# A minibinder against the Algiphilus DUF6918 protein

The starting design was a 74-residue minibinder that laid its single helix and several strands against the helices of a DUF6918 family protein from Algiphilus. All structures and binding outcomes here were computed, and none was checked by experiment.

Target, possibly one domain of the protein: MTPFRECIEQSPRHDQVIRDCAVLIDSFLSNAGGVRGFALRSAVQTAQRKRPDLLERASRRVLPECLDALDPIYQIWDAEAHQDFAVHLVDIHGDHAQEAILTVIDRRAQASNHRVVQSVYRRMRDSAHRDVARVLPDFGRLLADELALQIQRA

Starting design: DDDEDDELLLIIEFTIDGEEYTLYFYEYKIVLEDSDGDTDVIEYEGERFDEANALYGLYFFIFAADDVDVEPVN

The binder's helix set F60 against target V44, L54 and L55, I62 against target A109 and V117, and F63 against target V62 and I105. Its strands covered target S42 to R51, while its aspartates paired with target K50, R51, R57 and R61. Each swap below was made in the binder and judged against the reference, the best design so far.

## 1. L32W

Once L32W was introduced, the binder was predicted to be neither tighter nor weaker. On strand 3, tryptophan kept leucine's contacts with target T46, A47 and K50 and also reached R51. Binder D17 lost its salt bridge to that arginine, perhaps cancelling the gain, and leucine stayed.

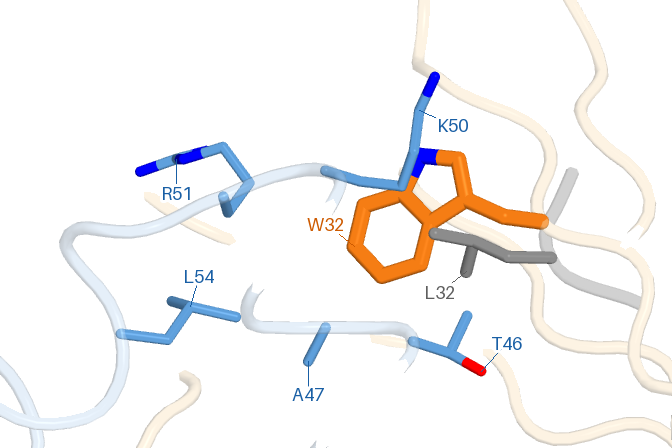
L32W beside target T46, A47, K50 and R51, with the old side chain gray, the new one orange and target residues blue. Only one of the repeated predictions is pictured each time, with dashes for its possible hydrogen bonds; the discussion ignores those that don't recur across predictions.

## 2. I16L + F49Y + Y56L + I62F

Computed for I16L + F49Y + Y56L + I62F: far weaker binding. Binder L16 reached target L54, but Y49 lost its hold on target F38. In the helix, L56 gave up target R36 and a hydrogen bond to S127, and F62 only grazed the surface isoleucine had packed against. No one swap could be blamed, and the set was dropped.

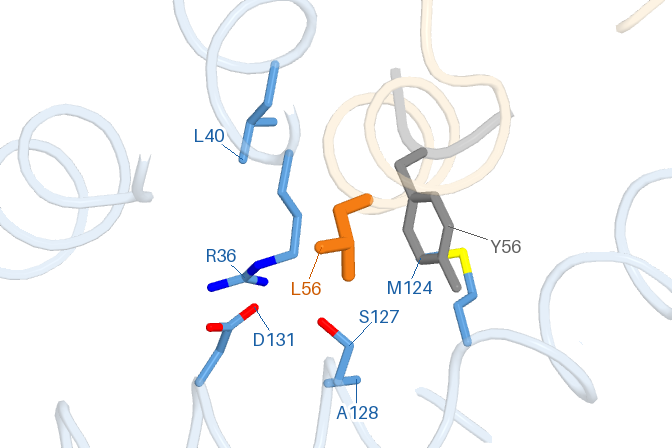
Y56L near target R36, M124 and S127, with the old binder laid onto the new pose.

## 3. I42K

After I42K, the binder likely bound tighter in the model and became the reference. On strand 4, isoleucine had rested against target Q45, T46 and R49, whereas lysine only brushed the last two. A polar side chain may have suited these polar neighbours, but the contacts did not readily explain the gain.

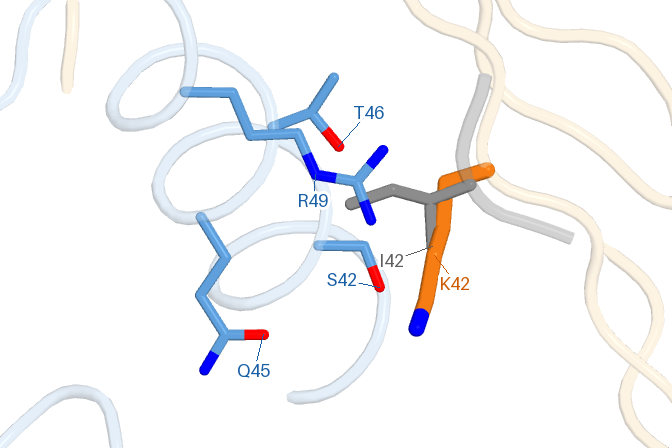
I42K beside target S42, Q45, T46 and R49.

## 4. F49Y

With F49Y in place, the design became a weaker binder by prediction and was set aside. This loop residue still lay against target F38 and A39 and now hydrogen-bonded to their backbone. Those bonds may not have repaid the cost of taking a hydroxyl out of water.

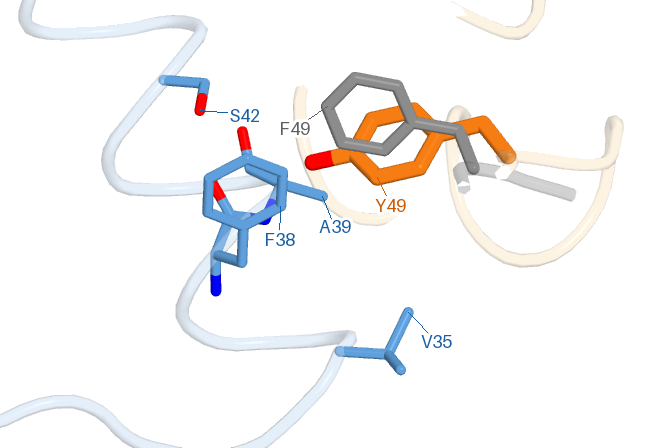
F49Y beside target F38 and A39.

## 5. N53R + D66E + D67L + V70L

The computation for N53R + D66E + D67L + V70L gave far weaker binding, and none was kept. In the reference, helix residue N53 had touched target V35, while D66, D67 and V70 on strand 5 had engaged target R61, H114 and V116, respectively. The variant could not be placed reliably, leaving the cause unknown.

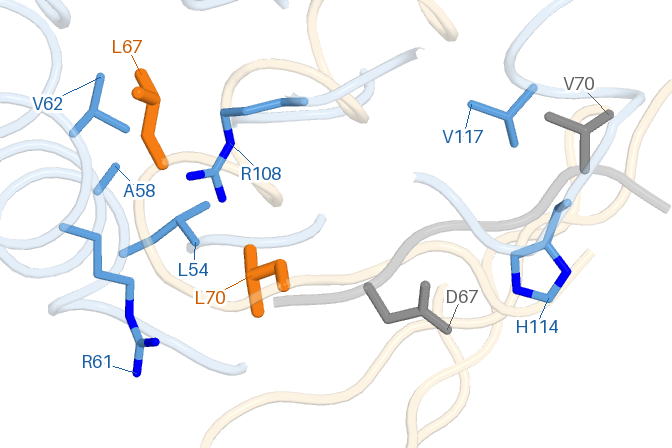
D67L + V70L laid onto the earlier design's pose, with target R61, R108, H114 and V117.

## 6. G57A

After G57A, the binder was expected to bind as before, so glycine stayed. This helix position had lightly touched target A39, L40 and A43. The added methyl settled against L40, but binder Y59 lost contact with that same leucine, suggesting an even trade.

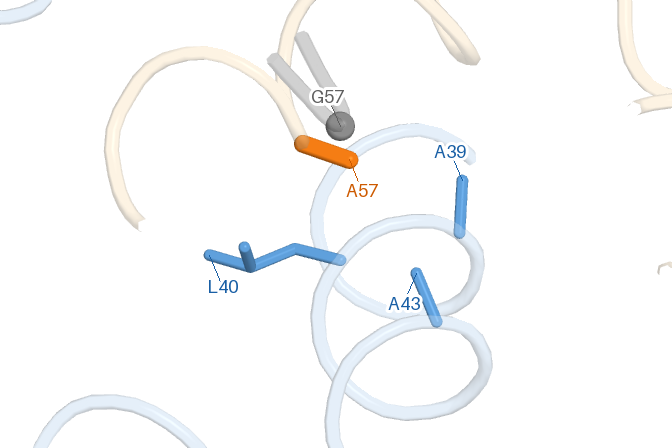
G57A facing target A39, L40 and A43.

## 7. D40L + Y44T + G57T + D66Q

Once D40L + Y44T + G57T + D66Q went in, predicted binding became far weaker. Removing the aspartates cost salt bridges to target K50 and R61. Binder T44 lost tyrosine's grip on target F38 and S42, and T57 scarcely met target L40. The binder also sat differently, which obscured each swap's share, and the reference stood.

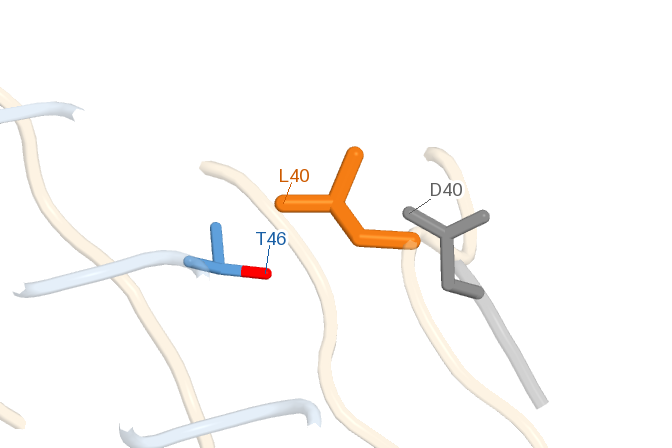
D40L near target T46, with the old binder laid onto the new pose.

## 8. D38N

Computed for D38N: essentially unaltered binding. Aspartate and asparagine alike only skimmed target K50 from strand 4, so this charge probably mattered little. The swap was not kept.

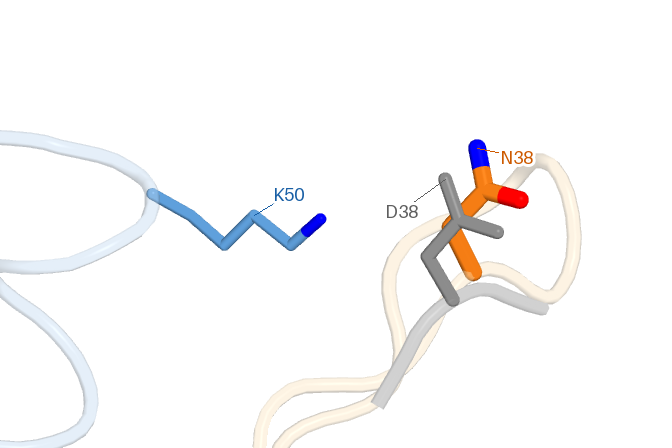
D38N near target K50.

## 9. I30N

After I30N, the modelled binder likely bound more loosely, and isoleucine was retained. From strand 3 it had covered target S42 and T46, while asparagine reached only T46. Although both are polar, they seemed to favor a branched hydrocarbon over an amide here.

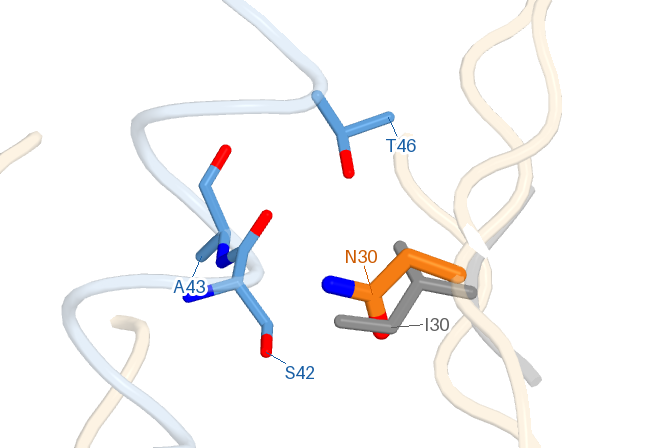
I30N beside target S42, A43 and T46.

## 10. I16L

Once I16L was introduced alone, the design became a tighter predicted binder and the new reference. On strand 1, isoleucine had contacted target R51 and R57, whereas leucine lay against R51 and L54. Moving the branch point outward plausibly allowed better hydrophobic contact. The loss in design 2 therefore probably involved its other swaps.

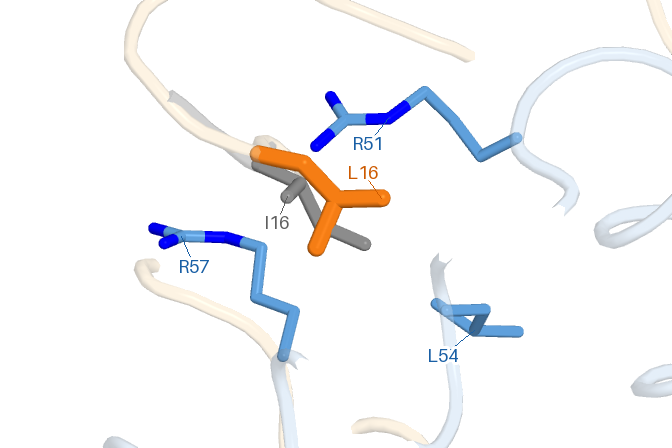
I16L beside target R51, L54 and R57.

## 11. G57W

Computed binding for G57W was far weaker, and the swap was dropped. Where glycine had made only light contact, the indole pressed on target L40 and A43, and binder L23 came away from target A43 and T46. Since alanine had been tolerated, the bulky ring may have wedged the surfaces apart.

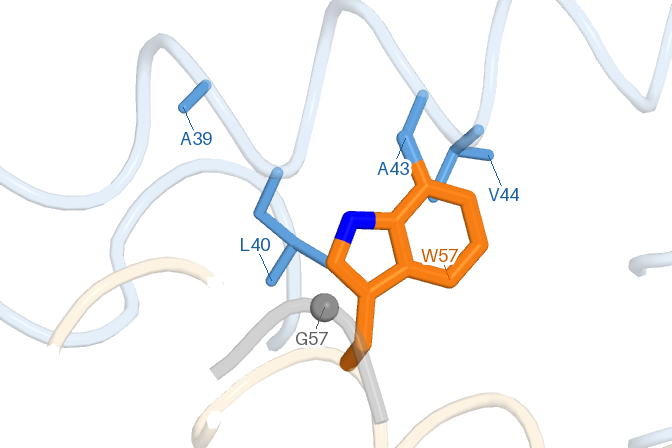
G57W facing target A39, L40, A43 and V44.

## 12. Y44F + G57P + Y59Q + P72I

After Y44F + G57P + Y59Q + P72I, the binder was expected to bind tighter, and all four entered the reference. Loop residue F44 stayed on target F38 and S42 without tyrosine's hydrogen bond. The compact P57 ring fitted against target A39 and A43. Binder Q59 shed tyrosine's broad packing but hydrogen-bonded to target R36 and D131, while I72 hardly reached target V120. Proline may have filled a shallow gap, though no swap was tested alone.

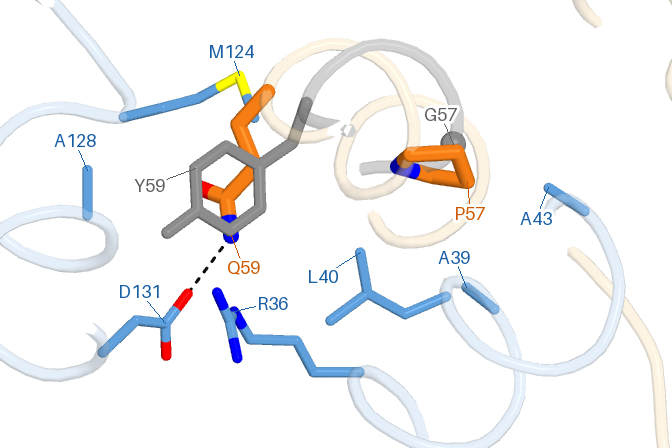
Y59Q + G57P with target R36, A39, A43 and D131.

## 13. V70K

With V70K introduced, the design became a far weaker binder in the prediction, so valine stayed. On strand 5 it had covered target V116 and V117, and lysine held only V116. A charged, flexible chain was probably a poor match for this hydrophobic patch.

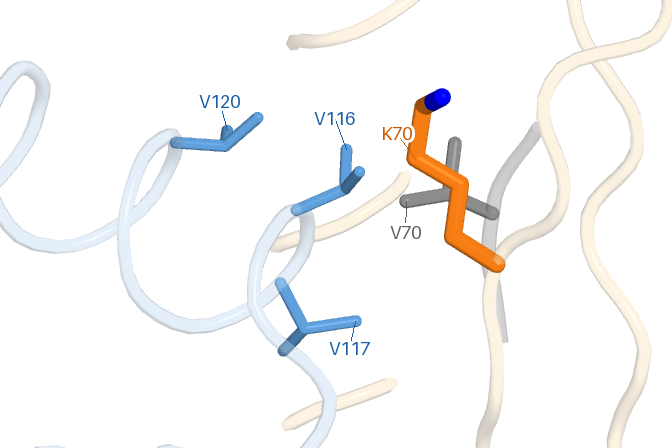
V70K beside target V116, V117 and V120.

## 14. V41T

Computed for V41T: about the same binding. Both residues hydrogen-bonded to target R49 through the strand 4 backbone, which likely made the side chain unimportant. The reference was unchanged.

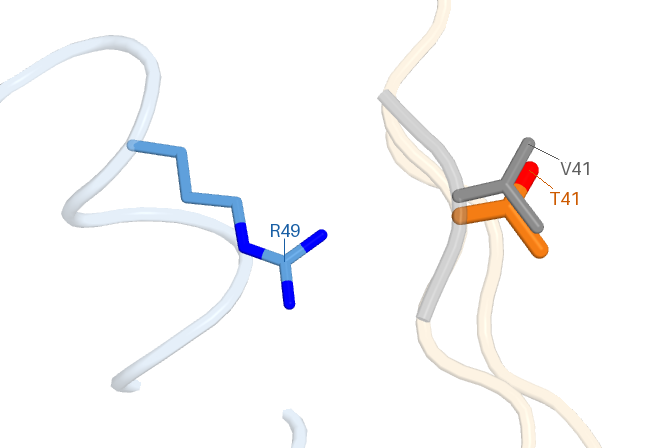
V41T beside target R49.

## 15. D17W + L32Y + I62W + V70F

After D17W + L32Y + I62W + V70F, the binder likely bound far more loosely in the model. Binder W17 forfeited salt bridges to target R51 and R57, and W62 lost target A109 and Y121. Binder Y32 moved toward target S42 and A43, and F70 added target V120, but the pose shifted and binder L16 left target R51 and L54. The combined bulk may have unseated the binder, and the set was discarded.

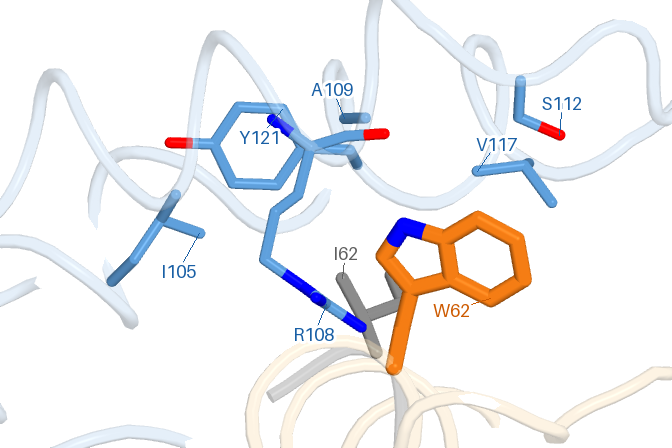
I62W among target R108, A109, S112, V117 and Y121.

## 16. R48E

Once R48E was introduced, predicted binding became neither tighter nor weaker, and the swap was left out. Arginine had grazed target F38, and glutamate grazed target V35. This loop position seemed too peripheral for charge reversal to matter.

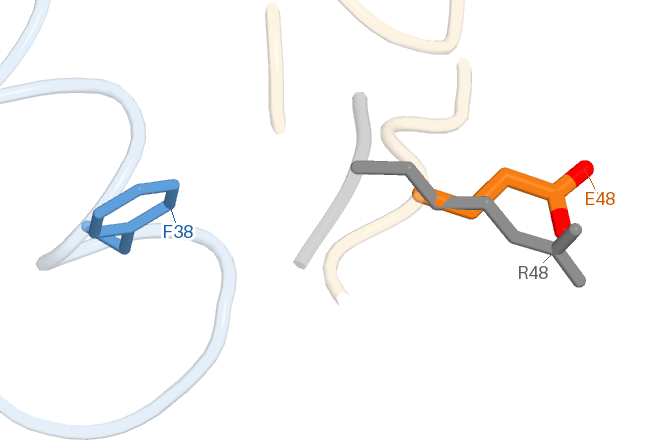
R48E near target F38.

## 17. V41M + E47V + R48K + F49L

Computed for V41M + E47V + R48K + F49L: tighter binding, so all four were kept. Binder M41 preserved the backbone bond to target R49. In the loop, V47 replaced a charge against target F38, K48 remained peripheral, and L49 kept target A39 while releasing F38. Binder K42 and N53 gained hydrogen bonds to target S42 and the R36 backbone, respectively. A nonpolar partner for F38 may have helped, but the credit could not be divided.

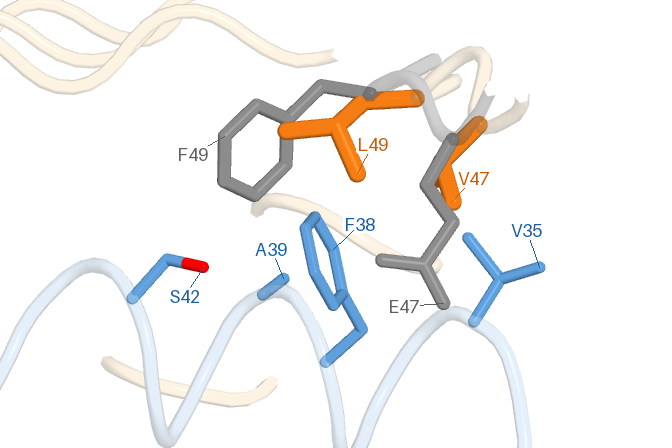
F49L + E47V beside target V35, F38, A39 and S42.

## The best design and what the target favored

Design 17 was the best overall, predicted to bind far more tightly than the start. It carried I16L + V41M + I42K + Y44F + E47V + R48K + F49L + G57P + Y59Q + P72I.

Final design: DDDEDDELLLIIEFTLDGEEYTLYFYEYKIVLEDSDGDTDMKEFEGVKLDEANALYPLQFFIFAADDVDVEIVN

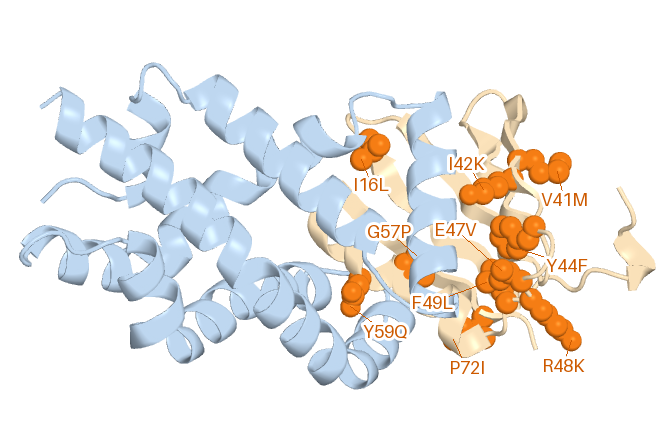
The final complex, with the target pale blue, the binder pale orange and side chains that differ from the start as orange spheres.

The predictions favored a hydrophobic centre built on binder F60, I62 and F63, although none was varied alone. Single swaps supported leucine at binder position 16 against target L54, isoleucine at 30 over target S42, and valine at 70 on target V116 and V117. Position 57 accepted compact residues, and the loop facing target F38 and A39 did best with nonpolar side chains at 44, 47 and 49.

Around this centre, the predictions favored lysine at binder position 42 and, as part of a group, glutamine at 59. The best design also kept D17, D34, D40 and D66 paired with target K50, R51, R57 and R61, while single swaps at binder positions 38, 41 and 48 made little difference. The predictions argued against tryptophan at 57, lysine at 70, asparagine at 30 and tyrosine at 49, and against combinations that removed salt-bridging aspartates or added several large aromatics at once.